A binder for the Agenet-like domain from Macleaya cordata had to reconcile two kinds of chemistry. The site mixed aromatic and aliphatic side chains, which favor burial, with carboxylates and exposed loop backbone, which need polar partners once water is displaced. All structures and binding effects described here were computed, and none was measured.

The target sequence was: MEFSRGERVEISIKQKDFYGSYYTGKFLSGVGLNKFLVEYETLRSNRCETSRITDIVDAPNVRPFPPEVKVTDFSLHDIVDAYENDAWWVGTISGIINSTNYYVYFENTGEIFAYPNSDLRVHQELVNGNWVVSHKKGLK

The starting design, a 93-residue minibinder, was: MSWKLRILALRLLRRLGSMGETPDPRQIRRFKEAVQRFNRMYSDFERENPGVADNLQEAFREFVEAADSGDLAAYREAARELAKELEKFLRRM

This is the structural model for those sequences.
């Protein structure tokens, strides 16, 4: 995948405690053979710092920022991303509180937390250049 | 560099709150493992921030002792103190 300078991207961090995370950022340049220089959109070096963080990351961990998929209602077992702590975290709808609030299960930690639908989005994967909505648990 | 420690501390605090007053052994075990990973990352940056997490490290040790004791009152007190120390650490980050 080739990116233009300034293109909005997402960075996945492949450490155990960060599995399933997507941090929004901006592509700046290639670095050597298989790495990219990126700038994170919301991360700061500490909570009082206003300057953005740059990072050198492995190219396979970078994807384009996904298109918006408008969904107002989620169903049990839908794969979603929940926004928290400057990142989108992959999880599964495990409960419906009401039309605007859901429980999300996170496989990597075994945890379940509640989120408003404004902090949720449909999980998507990029397959052969096409965005695909992730379907699990025997959905058509 | 230190933002990963901040994120890990935020997740530890969130996990601690979700475990409630009578956590099951699986939750305790997962929490202890997360603390070990936090401590490994912190030791990599210790030279840059000496003493910043001393109180937090003590609170971790006291929490583990209380959780292993089987005494729920000791667990609850240690969890409250650990939450306070995590919040103090996060204010510095």
């Amino acid at each position: 995948m080739e990116f233009s300078r300034g293109e909005r991207v997402e960075i996945s961090i492949k450490q155990k405690d960060f599995y399933g995370s997507y941090y929004t950022g901006k592509f700046l340049s290639g670095v050597g053979l298989n790495k990219f220089l990126v700038e994170y959109e919301t991360l700061r070096s500490n909570r009082c710092e206003t300057s953005r963080i740059t990072d050198i990351v492995d190219a396979p961990n970078v994807r384009p920022f996904p298109p918006e998929v408008k969904v107002t209602d989620f169903s049990l077992h839908d794969i979603v991303d929940a926004y928290e702590n400057d990142a989108w975290w992959v999880g599964t709808i495990s409960g419906i509180i009401n039309s605007t609030n859901y429980y999300v299960y996170f496989e990597n930690t075994g945890e379940i937390f509640a989120y408003p639908n404004s902090d949720l989005r449909v999980h998507q994967e990029l397959v052969n250049g096409n965005w695909v909505v992730s379907h699990k648990k025997g959905l058509k | 560099m230190s933002w990963k420690l901040r994120i890990l501390a935020l997740r530890l605090l969130r996990r601690l709150g979700s475990m409630g007053e009578t956590p099951d052994p699986r939750q305790i075990r997962r929490f202890k493992e997360a603390v070990q990973r936090f401590n490994r990352m912190y030791s990599d940056f210790e030279r840059e921030n000496p003493g910043v997490a001393d109180n937090l490290q003590e609170a971790f040790r006291e929490f583990v002792e209380a959780a292993d004791s089987g005494d729920l009152a000791a667990y609850r007190e240690a969890a409250r103190e650990l939450a306070k120390e995590l919040e103090k650490f996060l204010r510095r980050m």

The binder's first helix ran across the site, setting Trp3 against the target's Ile13, Tyr23, Tyr40, Leu43 and Ile53, while its second helix added contacts alongside. Each variant was built from, and compared with, the best design so far, called the incumbent. All mutations were in the binder.

The first variant was Arg6→Gln + Arg91→Tyr. These arginines had hydrogen-bonded to the backbone of target Arg44 and Arg47, respectively. The incumbent was predicted to remain the better binder. Neither replacement kept a steady contact, and binder Ser2 lost its bond to target Ser45, suggesting a looser hold on that loop.

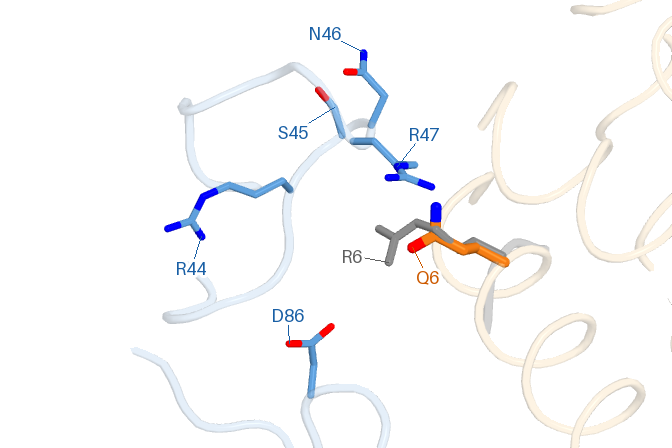
Arg6→Gln near target Arg44, Ser45, Asn46 and Arg47, with the old side chain gray, the new one orange and target residues blue. The close-ups each come from a single predicted structure, whose polar contacts are dashed; some don't hold up in repeat predictions, and the text doesn't count them.

Arg6→Asn + Arg15→Lys altered the same loop anchor along with Arg15, which had packed against target Thr109 and Glu111. Predicted binding deteriorated. Lys15 still met Glu111 and bonded to the Thr109 backbone, but Asn6, probably too short, made no lasting contact. The bonds from binder Ser2 and Met93 to the loop also disappeared.

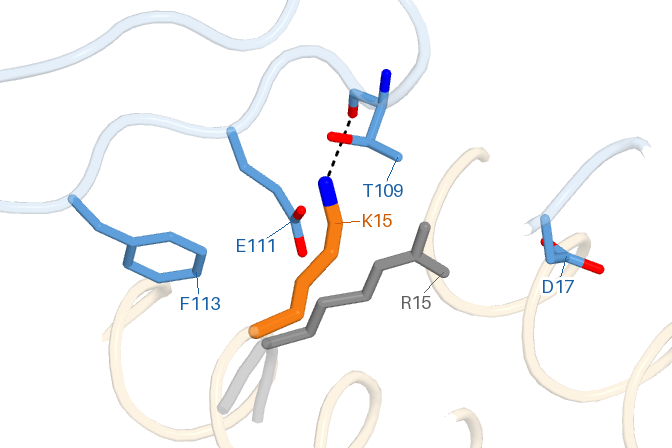
Arg15→Lys near target Asp17, Thr109, Glu111 and Phe113.

Arg6→Lys + Arg15→Gln revisited both arginines, the partners of target Arg44 and of Thr109 and Glu111. The modelled association seemed to weaken. Gln15 rested on Glu111, whereas Lys6 only grazed target Asn46. Positive charge alone had not preserved the backbone bond, which may have required arginine's reach and branched donor group.

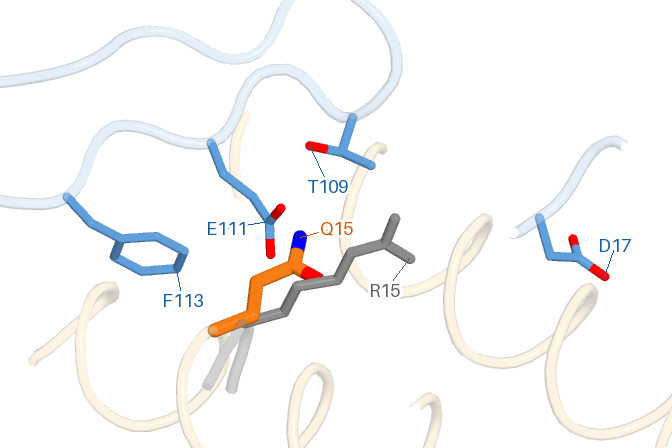
Arg15→Gln near target Asp17, Thr109, Glu111 and Phe113.

Arg15→Met + Asp24→Ser left Arg6 alone, changing the residue against target Thr109 and Glu111 and a loop residue with no steady contact. The prediction placed this variant above the incumbent, and both mutations were kept. Met15 packed on Glu111, Ser24 made no contact, and binder Arg14 gained a bond to the backbone of target Ala114. Position 15 apparently could pack without a charge, although the credit could not be divided between the mutations.

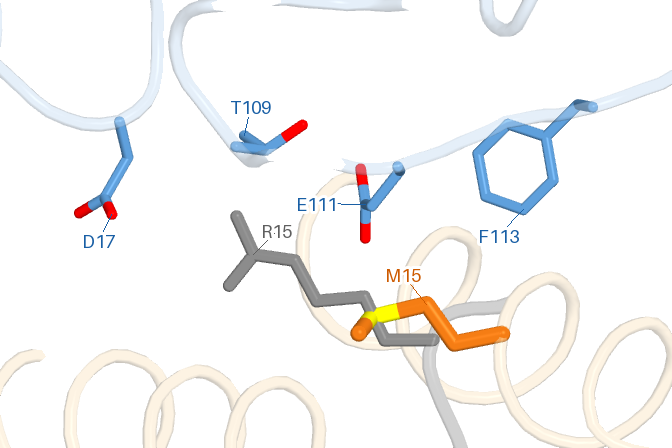
Arg15→Met near target Asp17, Thr109, Glu111 and Phe113.

Leu8→Met + Arg37→Met changed two residues that packed on target Asp17, Arg37 also forming a salt bridge with it. The variant was expected to rank far below the incumbent. No reliable binding arrangement emerged. Methionine cannot pair with a carboxylate, so the missing bridge was a plausible cause, though reshaping Leu8 might also have mattered.

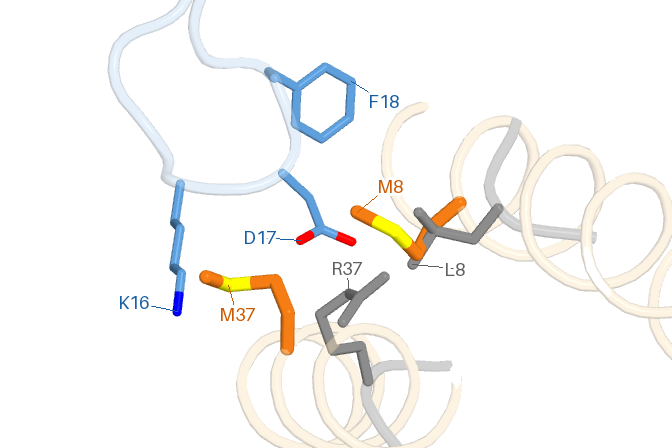
Arg37→Met and Leu8→Met near target Lys16, Asp17 and Phe18.

In Arg30→Phe + Met93→Ile, the arginine had packed on target Gly110 and bonded to its backbone, and the terminal methionine had made a backbone-to-backbone bond with target Arg47. The computed verdict was a loss. Phe30 lay against Thr109 and Gly110 but had no side-chain donor to offer, and Ile93 merely brushed the target's Asn46 and Arg47.

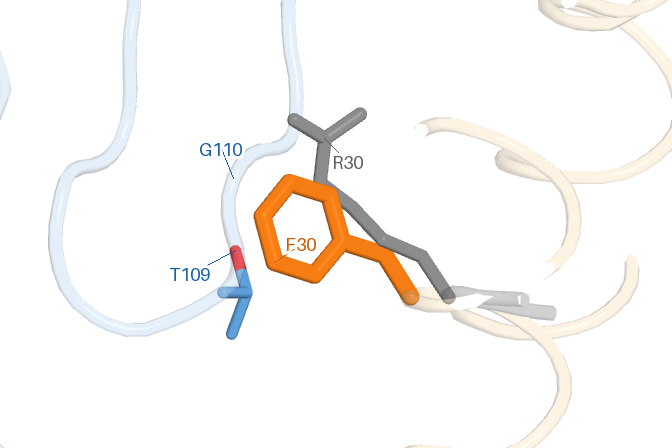
Arg30→Phe near target Thr109 and Gly110.

Lys4→Gln + Ser18→Phe replaced a lysine that bonded to target Gln15 and packed on it and on target Phe18, together with a serine resting on target Phe113. The incumbent was predicted to be much the better binder. Gln4 kept only the contact with target Phe18, and the new ring at binder position 18 still met Phe113. Either the lost hydrogen bond or the added bulk could have been responsible.

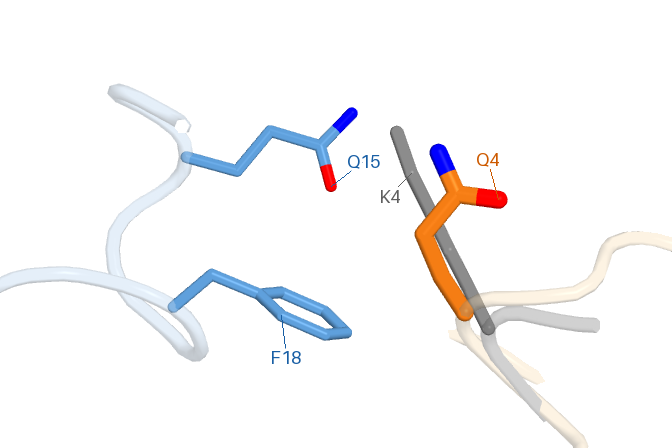
Lys4→Gln near target Gln15 and Phe18.

Leu12→Arg + Ala34→Asn changed two helical residues that had no steady contact with the target. Predicted binding improved, and the pair was carried forward. Arg12 formed a salt bridge with target Glu111, while Asn34 packed on target Thr109 and bonded to its backbone. Binder Ile7 also reached target Trp89, and Arg30 bonded to the backbone of target Glu107. Two idle positions had gained complementary polar partners, which probably explained their joint benefit.

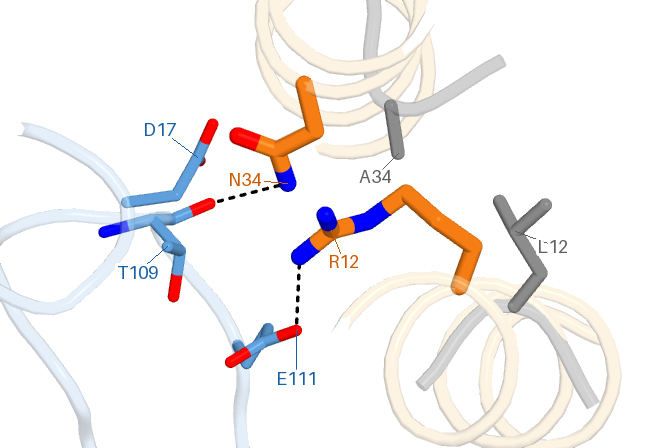
Leu12→Arg and Ala34→Asn near target Asp17, Thr109 and Glu111.

In Arg11→Ser + Arg26→Ala, Arg11 had packed on target Trp89 and formed a salt bridge with Glu111, and Arg26 had hydrogen-bonded to target Tyr105. The modelled association seemed to deteriorate sharply. The binder could no longer be placed with confidence. Both replacements were presumably too short to reach the old partners, and neither carried a charge.

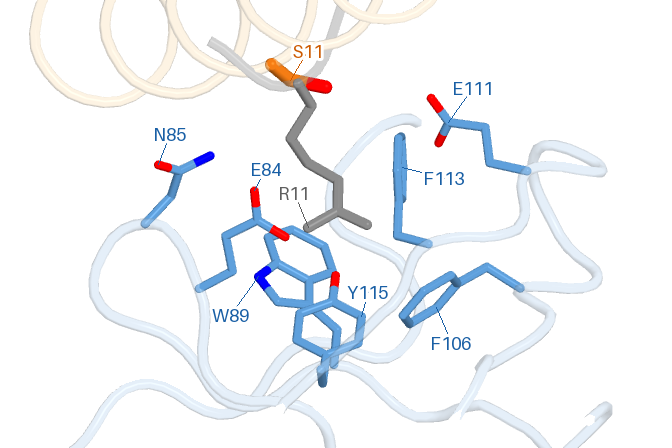
Arg11→Ser near target Glu84, Trp89, Glu111 and Phe113.

Ser2→Ala + Arg30→Leu replaced a serine that now only grazed target Ser45, and an arginine that packed on target Gly110 and bonded to the backbone of Glu107 and Asn108. The calculation placed the variant below the incumbent. Ala2 made no steady contact, and Leu30 kept only the packing. As with phenylalanine, a nonpolar side chain at position 30 probably left the loop's carbonyls without a donor.

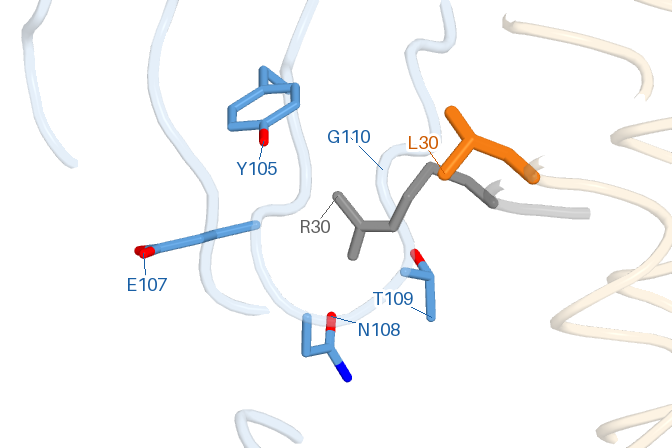
Arg30→Leu near target Glu107, Asn108, Thr109 and Gly110.

Arg11→His + Arg30→His exchanged the arginine on target Trp89 and Glu111, and the one on the Glu107–Gly110 loop. As a binder, the variant was expected to rank far beneath the incumbent. His11 scarcely touched target Asn85 and Trp89, and binder Arg12 lost its bridge to Glu111. His30 packed on Gly110 and bonded to the Thr109 backbone instead. Shorter and mostly uncharged, histidine seemed a poor stand-in for arginine.

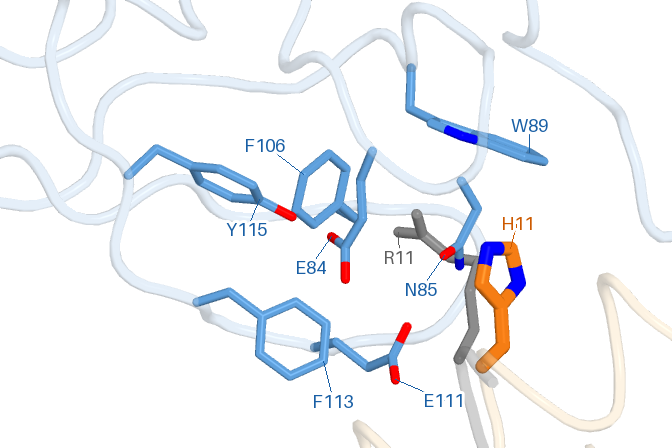
Arg11→His near target Glu84, Asn85, Trp89 and Glu111.

Ser18→Thr + Arg80→Ser altered the serine on target Phe113 and a fourth-helix arginine with no steady contact. The computed verdict was a gain, and both mutations joined the incumbent. Thr18 still packed on Phe113, and Ser80 remained out of contact. Binder Arg11 acquired a salt bridge with target Glu84, and Arg91 bonded to the backbone of target Arg47. Threonine's extra methyl group may have fitted the ring more snugly, but its effect was not isolated.

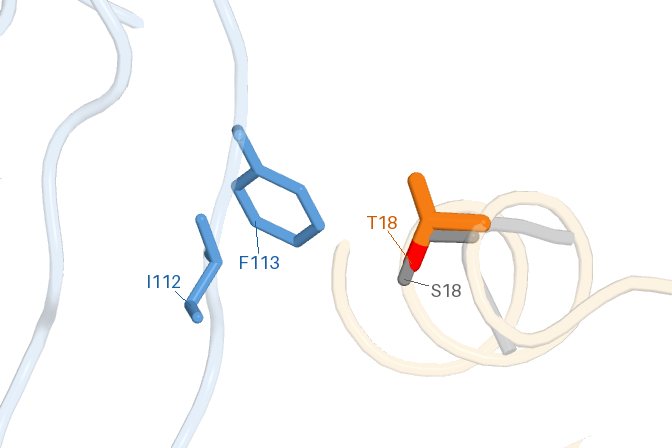
Ser18→Thr near target Ile112 and Phe113.

Arg30→Phe was then tested alone, replacing the residue that bonded to the backbone of target Glu107 and Asn108 and packed on Gly110. The incumbent was predicted to bind far better. Phe30 retained only the Gly110 contact, and binder Arg12 lost a salt bridge with target Asp17. Here the loss belonged to a single mutation, supporting the inference that this loop needed a long hydrogen-bond donor more than a hydrophobic cover.

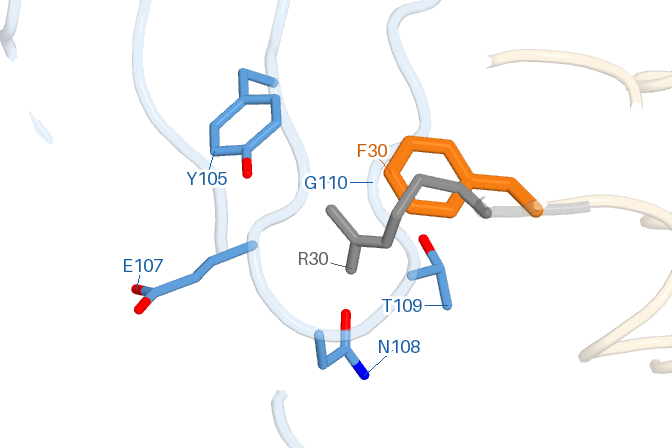
Arg30→Phe near target Glu107, Asn108, Thr109 and Gly110.

Met93→Ile was also tested alone, at the terminal residue whose backbone had bonded to target Arg47. Predicted binding improved, and the mutation was retained. Ile93 only brushed the target's Asn46 and Arg47. Binder Phe31 gained packing on target Glu111, while Arg11 lost its bridge there and Arg30 its packing on Gly110. These shifts did not clearly explain the gain, but the result suggested that Arg30→Phe had been the liability when the two were combined.

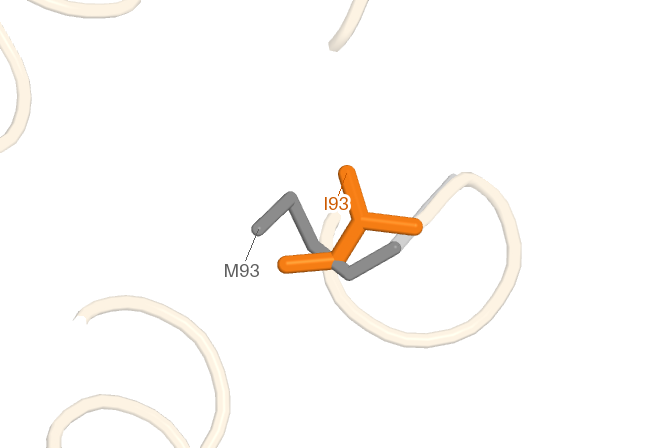
Met93→Ile, with no target residue close enough to be drawn.

Leu8→Phe + Ile93→Val changed the leucine packed on target Asp17 and Phe18, and the lightly engaged terminus. The modelled association seemed to weaken greatly. Val93 recovered the backbone bond to target Arg47, but Phe8 kept only Asp17, and binder Arg30 lost its bonds to target Glu107 and Asn108. With methionine also having fared badly in a pair, leucine's shape may have suited position 8 best.

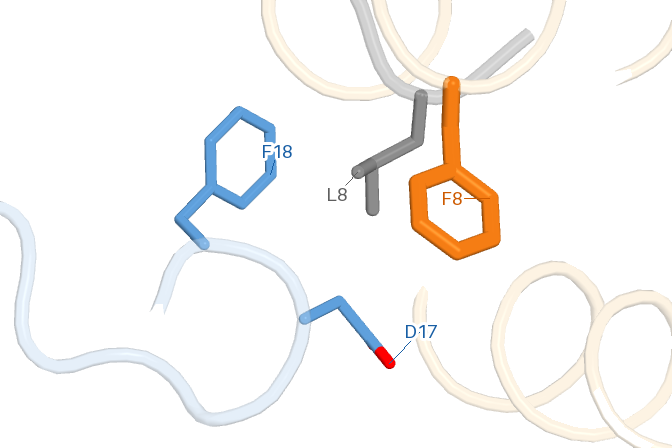
Leu8→Phe near target Asp17 and Phe18.

In Arg30→His + Arg92→Gln, Arg30 had bonded to the backbone of target Glu107 and Asn108 and packed on Thr109, whereas Arg92 had no steady contact. The prediction put the variant below the incumbent. His30 merely packed on target Gly110, and Gln92 found no partner. The missing backbone bonds were again the likeliest cause.

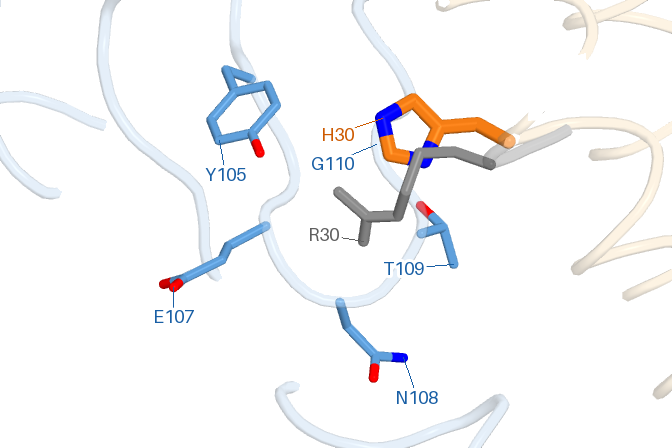
Arg30→His near target Glu107, Asn108, Thr109 and Gly110.

Arg11→Gln + Ile93→Pro replaced the arginine that bridged to target Glu84 and packed on Trp89, and the isoleucine grazing target Asn46 and Arg47. The variant was expected to rank far behind the incumbent. No dependable complex was obtained. Proline may have contributed, but glutamine, like serine and histidine, could not supply the long, charged side chain that position 11 seemed to need.

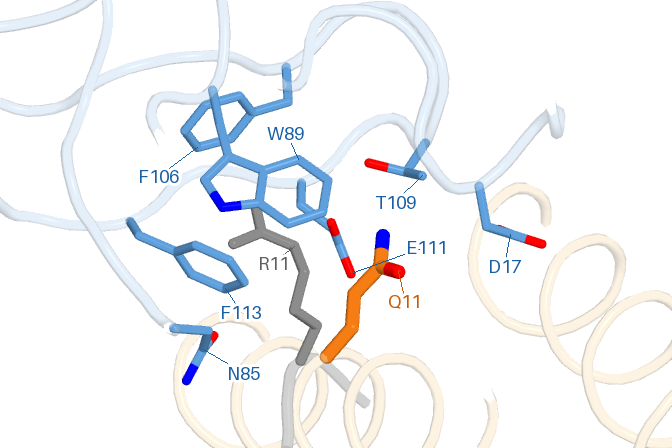
Arg11→Gln, laid onto the earlier design's pose, near target Asn85, Trp89, Glu111 and Phe113.

Ser2→Leu changed a residue that by then had no steady target contact. The computed verdict was a large loss. Leu2 made no contact either, yet binder Arg30 lost its bond to target Asn108, and Phe31 and Asn34 lost their packing. Local contacts offered no explanation. Serine often caps the start of a helix, so an indirect structural effect was possible.

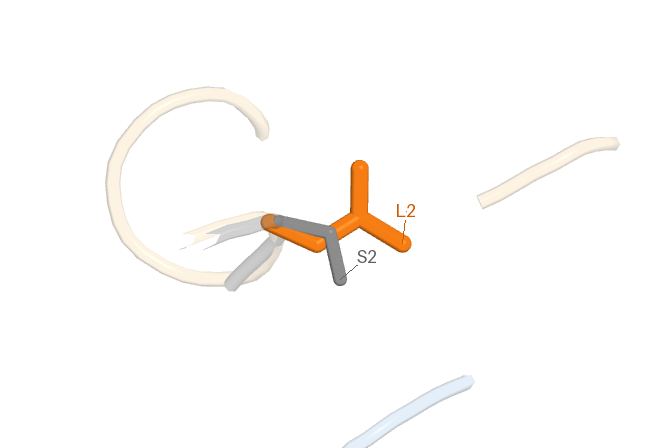
Ser2→Leu, with no target residue close enough to be drawn.

Ile7→Val + Arg30→His shortened the isoleucine on target Phe18, Asn85 and Trp89, and replaced the arginine bonded to the Glu107 and Asn108 backbone. The incumbent was predicted to stay the better binder. Val7 kept the same partners, but His30 only packed on target Gly110, and binder Arg11 traded target Glu84 for Glu111. Position 30 was the more probable source of the loss, though valine was never tested alone.

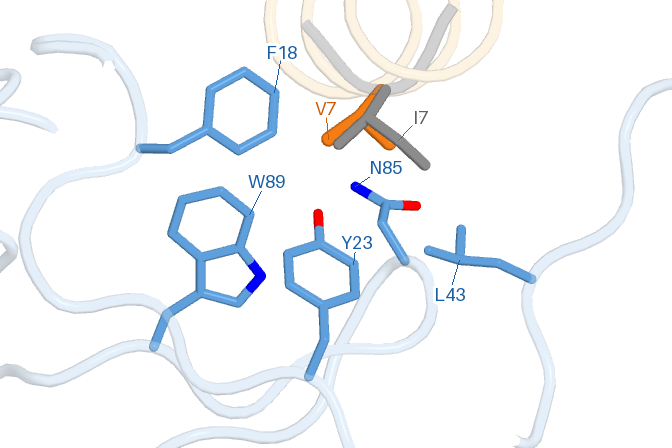
Ile7→Val near target Phe18, Asn85 and Trp89.

The best design overall therefore carried Leu12→Arg + Arg15→Met + Ser18→Thr + Asp24→Ser + Ala34→Asn + Arg80→Ser + Met93→Ile. It was predicted to bind far better than the starting design, with a confidently modelled interface.

Its sequence was: MSWKLRILALRRLRMLGTMGETPSPRQIRRFKENVQRFNRMYSDFERENPGVADNLQEAFREFVEAADSGDLAAYREAASELAKELEKFLRRI

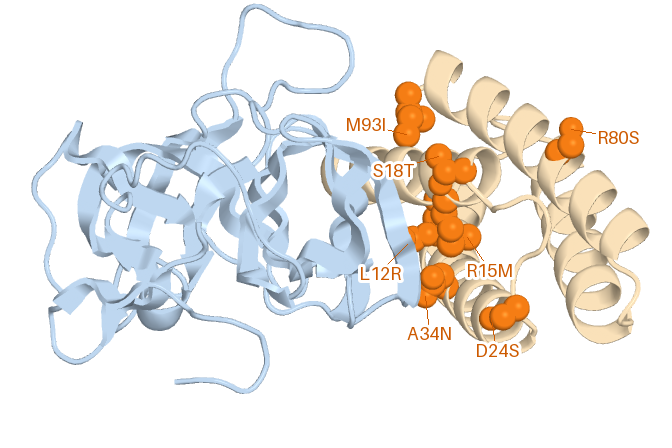
The whole final complex, with the target pale blue, the binder pale orange and side chains that differ from the start as orange spheres.

The predictions favored a first helix that matched nonpolar side chains to the target's hydrophobic surfaces: Trp3, which was never varied, against the cluster around target Tyr23, Ile7 and Leu8 against target Phe18, and Met15 and a compact Thr18 against target Phe113. Lys4 added packing on target Ile13 and Phe18. The acidic groups called for arginines, with binder Arg11 and Arg14 on target Glu84, Arg12 on Asp17 and Glu111, and Arg37 on Asp17. Exposed target backbone called for donors, with binder Arg6 on Arg44, Arg30 on Glu107 and Asn108, and Asn34 on Thr109.

The predictions argued against shortening or neutralizing the arginines at binder positions 6, 11, 30 and 37, and against reshaping Leu8 or enlarging position 18 to a ring. Only phenylalanine at position 30 and leucine at position 2 were unfavorable as single mutations, so the other cautions rested on pairs. Overall, the models favored keeping long polar anchors around the hydrophobic contacts and giving idle neighboring positions a polar partner on the target.